# Side-chain replacements in a minibinder for a GntR/FadR-family regulator

Target sequence: MSQHITKPVYQKIAIDIANRIVSGDFSVGMKLYGRSHLASQYKVSPETIRRAVAILNDMDIVKVEKGNGIIIESMDKCLEFIKKYKDTNSLTSLKAEIEELINSRNELEKRIDSITNELIDYSSRFSKTNPFIPFEFKIYDNLDVVGKRISETKFWQNTGATIIGIRRQGELILSPGPYATFKNNDVFIAIGDEGSYYRIKNFLYDDTK

Starting binder sequence: STRAERLKAFGEFLARMLKSYDEQAEFYEKHKDEMSPEEREMWEEQLKIYYQYYLVLKKKYERLVAEQ

The two are predicted to dock like this:
């Protein structure tokens, strides 16, 4: 259902006027207030009121007479209009909301699949330039990075690689964040491209330090 | 180990990856106003790349499950 959940303002006003007729605020045979008075009450333009009255006229609830204004014609038509509008709008609104939610879910799923396939295709097409190649690097006690936070060493800036895990004392720490420290005997797991591998090796193990 | 055992271990690993990501993302969101623009850029890039890698692995997992 492509029907909007929100109803036009003039439709809401038509229903409210009908409810006021039923509740006794306006009686059959009575003239409605002028369009400017109703516009003020509902805080809308007189044109919006004209549209609302046109609905009521089309439903034989009121009659628009030149020189005599708008006359309330039928309580029975008013009740019928309220019932039909209430039943149809409630059902239509729920159906429209369900369809919109389903469509949004399906669109998100398609976007996830598309992005995932691009990442897989990128890896397959350019294996030597795959940005998600995992590398493992052991930390030895003599390395300058020992005891420092990952961010403090500027690891990402110097290597282009993202640390995704640390194997420490038999445990795997996933997504350790940039404030985790390098410790002796750690095995760091990073992802990057082929160039990242050599930059990591040089960054960690360069003899000229 | 059996194919079924390896597939179960893969699913558990993915759950751990997502939980760890959520913890780091929550930490970042709570503390990002205390960070320099450079620190925020680093955190956002690292979280983005980690999540992208998770999605690649999750899709591979889903394909393996569908092949059973």
């Amino acid at each position: 259902m492509s029907q909007h959940i929100t109803k036009p303002v003039y439709q809401k006003i038509a229903i409210d006027i009908a409810n006021r007729i039923v509740s006794g605020d306006f009686s059959v045979g009575m003239k409605l207030y002028g369009r400017s008075h109703l516009a003020s009450q509902y805080k809308v333009s007189p044109e919006t009121i004209r549209r609302a009255v046109a609905i009521l006229n089309d439903m034989d609830i009121v009659k628009v007479e030149k020189g005599n204004g708008i006359i309330i014609e039928s309580m029975d038509k008013c009740l019928e209009f309220i019932k039909k509008y209430k039943d149809t709008n409630s059902l239509t609104s729920l159906k429209a909301e369900i369809e919109e939610l389903i469509n949004s879910r399906n669109e998100l799923e398609k976007r996830i699949d598309s992005i995932t396939n691009e990442l897989i295709d990128y890896s397959s097409r350019f294996s030597k330039t795959n940005p998600f190649i995992p590398f493992e690097f052991k930390i030895y006690d003599n390395l300058d990075v020992v005891g420092k936070r990952i961010s403090e060493t500027k690891f990402w800036q110097n290597t282009g690689a993202t640390i995704i895990g640390i194997r420490r004392q038999g445990e795997l720490i996933l997504s350790p964040g940039p404030y985790a420290t390098f410790k002796n005997n750690d095995v760091f797991i990073a992802i990057g491209d082929e160039g990242s591998y050599y930059r990591i090796k040089n960054f960690l193990y360069d003899d000229t330090k | 180990s059996t194919r079924a055992e390896r597939l179960k271990a893969f699913g558990e690993f993915l759950a751990r990856m997502l939980k760890s990501y959520d913890e780091q993302a929550e930490f970042y969101e709570k503390h990002k106003d205390e960070m320099s623009p450079e620190e925020r850029e680093m955190w956002e890039e690292q979280l983005k790349i980690y999540y992208q890698y998770y999605l690649v692995l999750k899709k591979k997992y889903e394909r393996l499950v569908a092949e059973q």

The target is a Bacillota GntR/FadR-family transcriptional regulator fused to a conserved membrane protein (a homolog of B. subtilis YhcF), and the sequence may represent one domain of it. Its site includes strand residues T162, I164, L172, L174 and I191, helical residues S151 and W156, and loops carrying F132 and S175 through Y179. The binder has 68 residues in two helices joined by a loop, so every residue numbered above 68 is the target's.

All structures and outcomes here come from computation, not measurement. Each trial makes replacements in the template, the best design so far, and is compared with it.

## Around target S175, W156 and Y179

Trial 1. With Y21->H, the binder is predicted to hold the target more firmly. On the binder's first helix, tyrosine and histidine alike only graze target S175. Binder I49 gains a contact with target F132, but the local contacts do not explain the improvement. H21 enters the template.

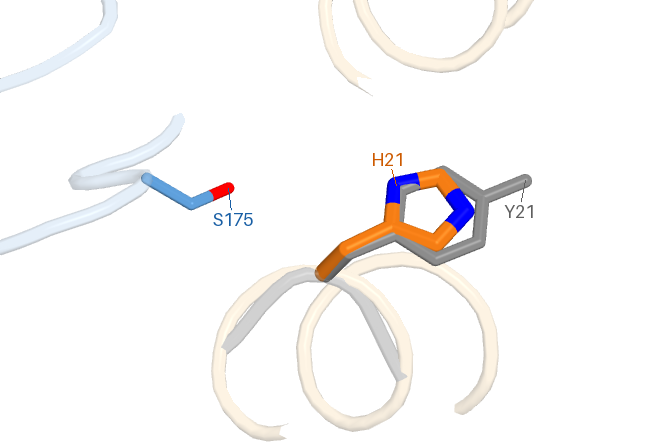
Y21->H beside target S175, with the old side chain gray, the new one orange and the target blue. These views use one predicted model apiece and draw its polar contacts as dashes; the text goes by what most predictions agree on, which may be fewer bonds.

Trial 2. For this binder, E45->H greatly helps predicted binding. The glutamate, on the second helix, simply rests against target W156. Histidine keeps that contact and adds hydrogen bonds to W156 and T162, while binder E41 also comes to lie against W156. A ring that can both pack and hydrogen-bond probably suits this partly aromatic, partly polar patch. H45 is carried forward.

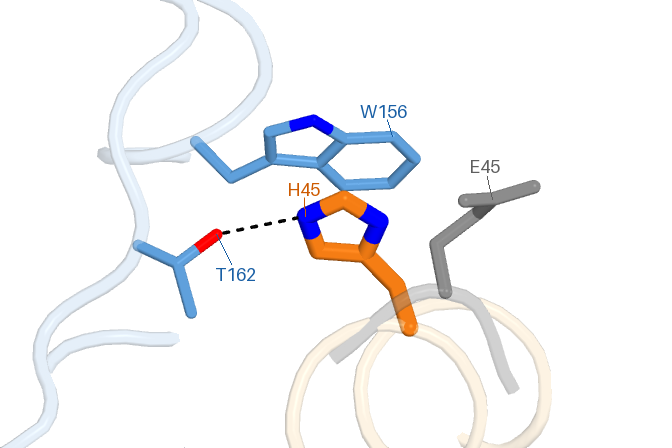
E45->H with target W156 and T162.

Trial 3. M35->Y/W43->L is evaluated for its effect on binding, and the computed call is strongly unfavorable. In the binder's loop, methionine touches target Y179, and tyrosine reaches P178 as well. On the second helix, tryptophan covers both residues, whereas leucine meets only P178. Hydrogen bonds from binder Q24 to the S175 backbone and from binder E39 to Y179 disappear. Losing the broad aromatic face may be the cost, though neither replacement is tested alone. The template stays.

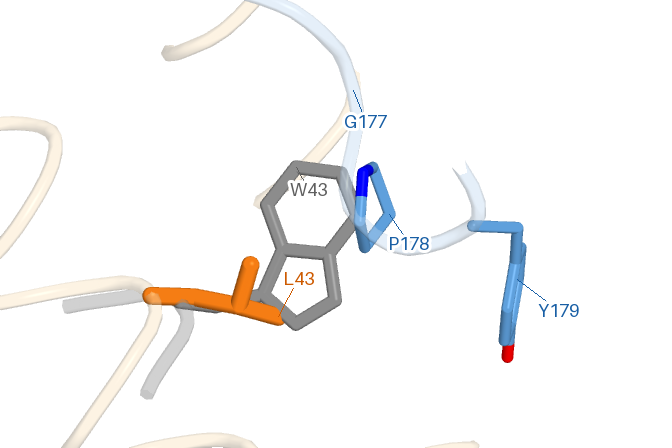
W43->L with target G177, P178 and Y179.

## Along the binder's second helix

Trial 4. With I49->Q, the modelled binder holds the target about as firmly. Isoleucine lies against target T162 and I191, glutamine keeps only T162, and binder M42 parts from P178. These lost contacts seem to matter little. The template keeps I49.

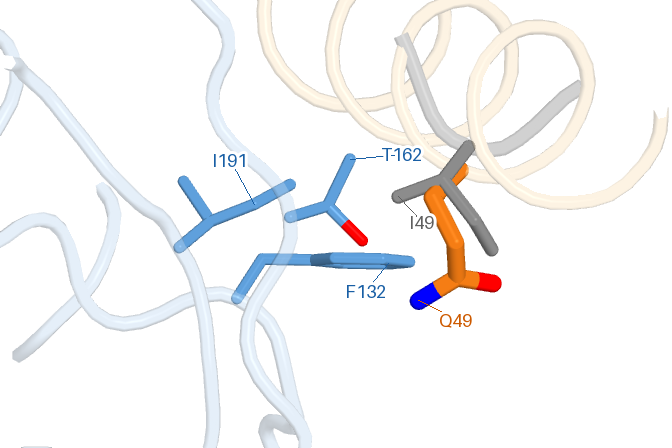
I49->Q with target F132, T162 and I191.

Trial 5. R63->I is predicted to be binding-neutral. Near the binder's C-terminus, neither side chain makes lasting contact with the target, which probably explains the indifference to charge. Binder K60 loses touch with target Y122 at no evident cost. The replacement is not kept.

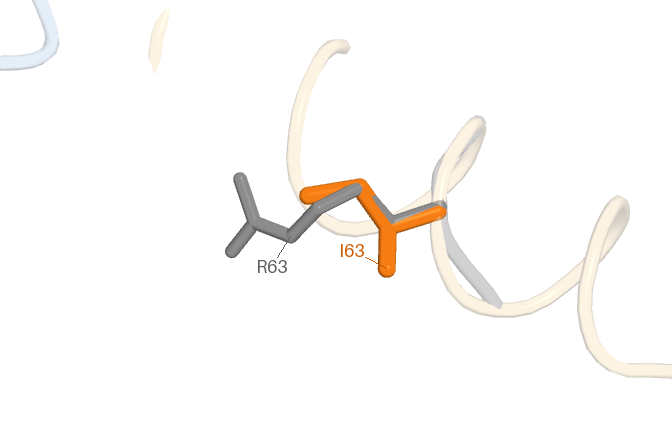
R63->I, with no target residue near enough to draw.

Trial 6. For I49->Q/A66->E, the computed call on binding is neutral. Glutamine again keeps target T162 and gives up I191, while position 66 has no steady partner as alanine or glutamate. Binder K60 again leaves Y122. The result agrees with I49->Q alone, and the template is unchanged.

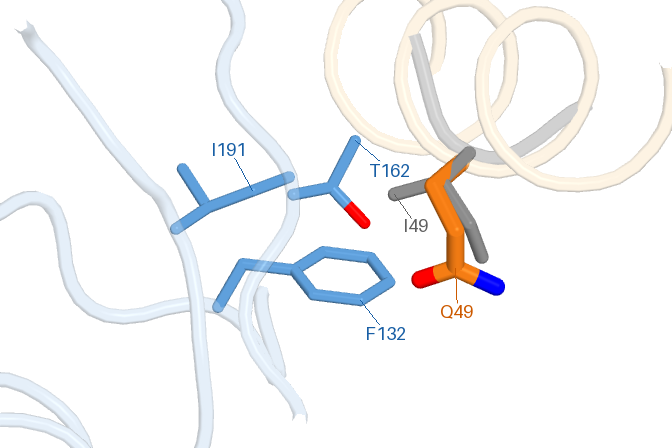
I49->Q near target F132, T162 and I191.

Trial 7. With E39->Y, the binder is expected to hold the target less firmly. Glutamate, early in the second helix, hydrogen-bonds to target Y179. Tyrosine trades that bond for packing against S151 and Y179. Binder Q24 also loses its bond to the S175 backbone, and M42 and K60 lose target contacts. The bulky ring may be a poor substitute for a carboxylate, which accepts hydrogen bonds readily. E39 stays.

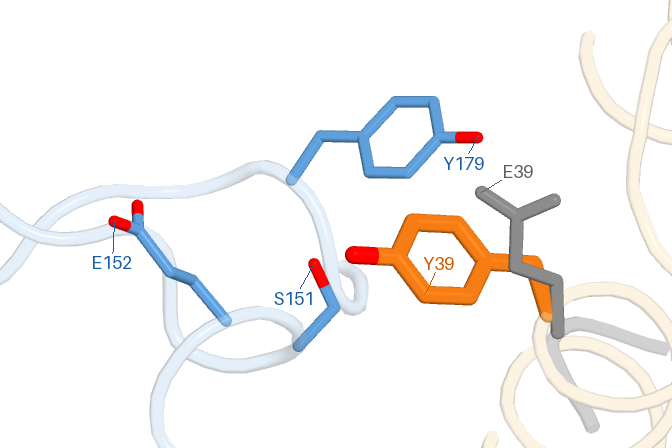
E39->Y with target S151, E152 and Y179.

## The hydrophobic patch at target F132

Trial 8. For this binder, Q52->W is binding-neutral in the model. Glutamine touches target F132, and tryptophan adds L119 and I191. Elsewhere, binder Y53 gains a hydrogen bond to the F132 backbone, V56 meets target I120 and K59 forms a salt bridge with target D113, while K60 leaves Y122. The contacts do not explain why this larger interface brings no gain. The template keeps Q52.

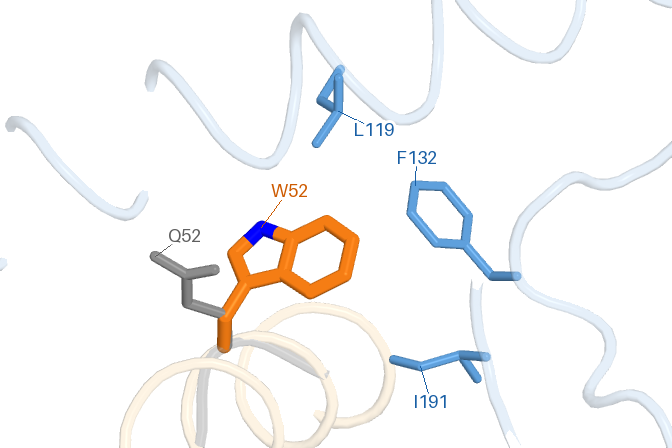
Q52->W with target L119, F132 and I191.

Trial 9. Y53->E is assessed for its effect on binding, and the prediction is unfavorable. Tyrosine sits against target F132, I164 and I191, whereas glutamate only brushes F126 and I191. The binder shifts, and its Q52 and V56 lose F132, although Y50 gains L174. A charged side chain probably cannot replace an aromatic ring on this nonpolar surface. Y53 is retained.

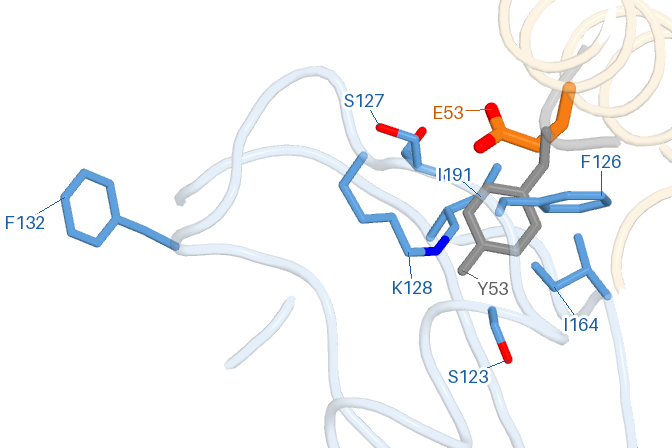
Y53->E amid target residues including F126, F132, I164 and I191.

## Between target P178 and T162

Trial 10. With E39->D/Q46->D, the binder is predicted to grip the target more firmly. Both replacements shorten side chains on the second helix. D39 preserves the hydrogen bond to target Y179 and now also packs against it. Q46 touches target T162, G177 and P178, while D46 keeps only P178. A closer fit at Y179 is a plausible reason, but the credit cannot be divided. Both aspartates enter the template.

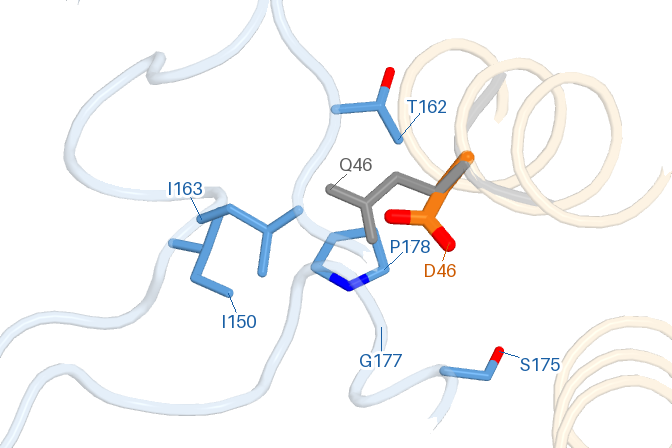
Q46->D amid target residues including T162, G177 and P178.

Trial 11. I49->S is neutral for predicted binding. In this template, isoleucine contacts target F132, T162 and I191. Serine reaches only T162, and the binder settles into a different position. As with glutamine, a polar, uncharged residue appears tolerable here. The template stays.

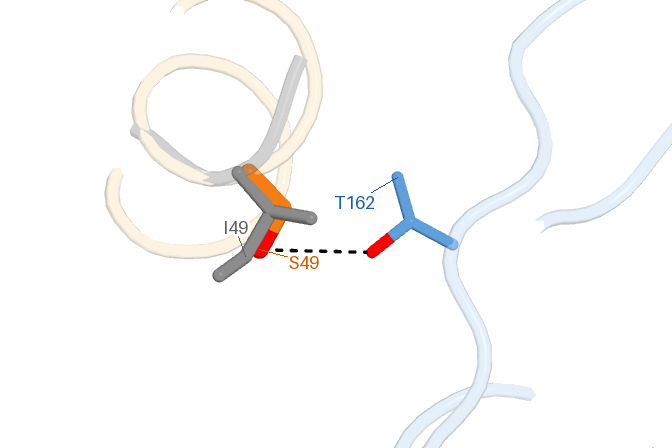
I49->S beside target T162.

Trial 12. For M17->I/I49->D, the computed effect on binding is unfavorable. Position 17, on the first helix, only skims target L174 before and after. D49 keeps touching T162 and hydrogen-bonds to it, but gives up F132 and I191. Binder Y50 gains a bond to the S175 backbone, while W43 loses G177 and Y53 loses F132. Since glutamine and serine are tolerated at 49, placing a charge beside nonpolar residues is a likelier cause than lost packing, although M17->I may contribute. Neither is kept.

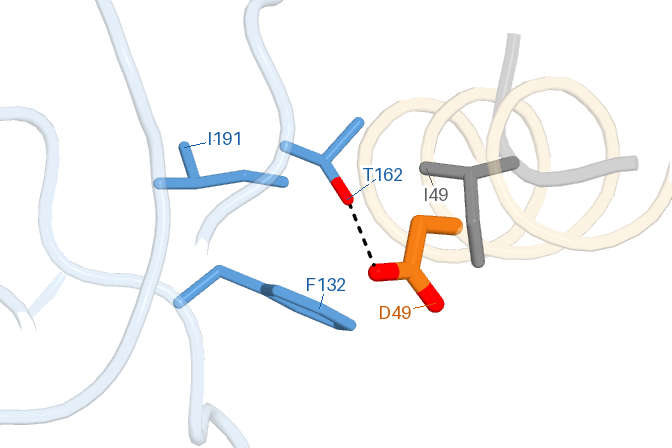
I49->D with target F132, T162 and I191.

## Across target L174 and the flanking loops

Trial 13. With R16->Q/W43->F, the modelled hold on the target is about as firm. On the first helix, arginine hydrogen-bonds to the target L172 backbone and lies against L174. Glutamine loses the bond and scarcely reaches L174. F43 gives up target G177 but, unlike the earlier leucine, keeps both P178 and Y179, suggesting that a smaller aromatic ring can serve. Binder Q24 also stops packing against S175. The template is unchanged.

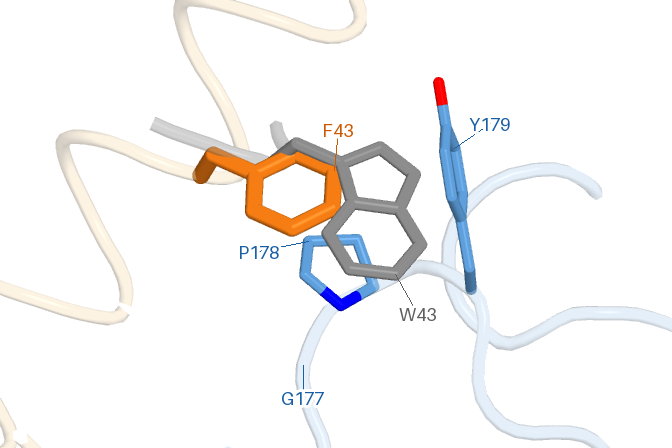
W43->F with target G177, P178 and Y179.

Trial 14. For this binder, Q52->K/V56->Y is expected to be binding-neutral. Both second-helix positions touch target F132 before and after, so the added charge and bulk seem to find no new partner. The pair is not carried forward.

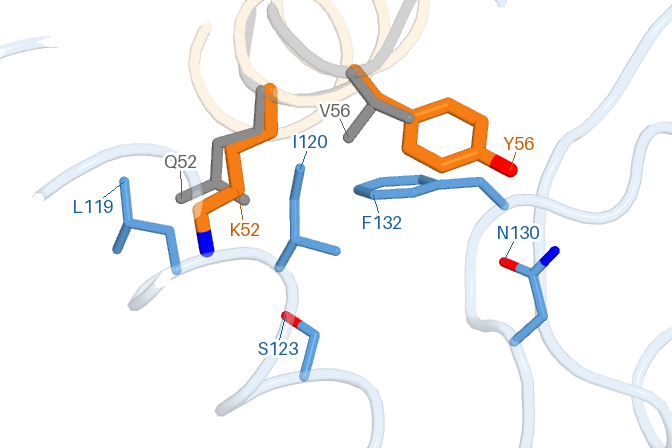
Q52->K/V56->Y with target L119, I120, S123, N130 and F132.

Trial 15. Y50->F is evaluated for binding, and the predicted call is neutral. Phenylalanine, midway along the second helix, keeps tyrosine's contacts with target I164 and S175 and adds L174. The hydroxyl appears dispensable, but removing it brings no advantage, so Y50 stays.

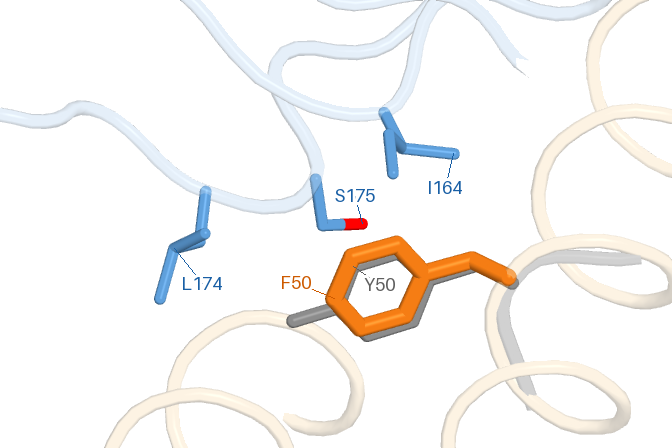
Y50->F with target I164, L174 and S175.

## The interface as a whole

The best design is the template from trial 10. It carries Y21->H/E39->D/E45->H/Q46->D and is predicted to bind far better than the starting binder, with a confidently modelled interface.

Final binder sequence: STRAERLKAFGEFLARMLKSHDEQAEFYEKHKDEMSPEDREMWEHDLKIYYQYYLVLKKKYERLVAEQ

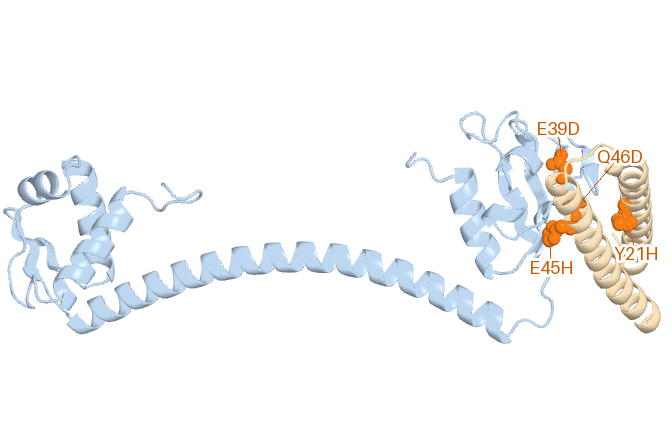
The final complex, with the target pale blue, the binder pale orange and the side chains that differ from the start as orange spheres.

The predictions most clearly favor histidine at binder position 45, packing against target W156 and hydrogen-bonding to W156 and T162. They also favor tyrosine at 53 over the patch formed by target F132, I164 and I191, and a carboxylate at 39 facing Y179, best as D39 paired with D46. Paired replacements suggest keeping an aromatic ring at 43 across target P178 and Y179. Histidine is preferred to tyrosine at 21, for reasons that remain unclear.

The models allow more freedom elsewhere: isoleucine, glutamine or serine at 49, tyrosine or phenylalanine at 50, and the replacements tried at 16, 52, 56, 63 and 66. They argue against glutamate at 53, tyrosine at 39, M17->I/I49->D and especially M35->Y/W43->L. Extra bulk around target F132 earns no predicted gain, so matching the chemistry of each patch appears more useful than simply adding contacts.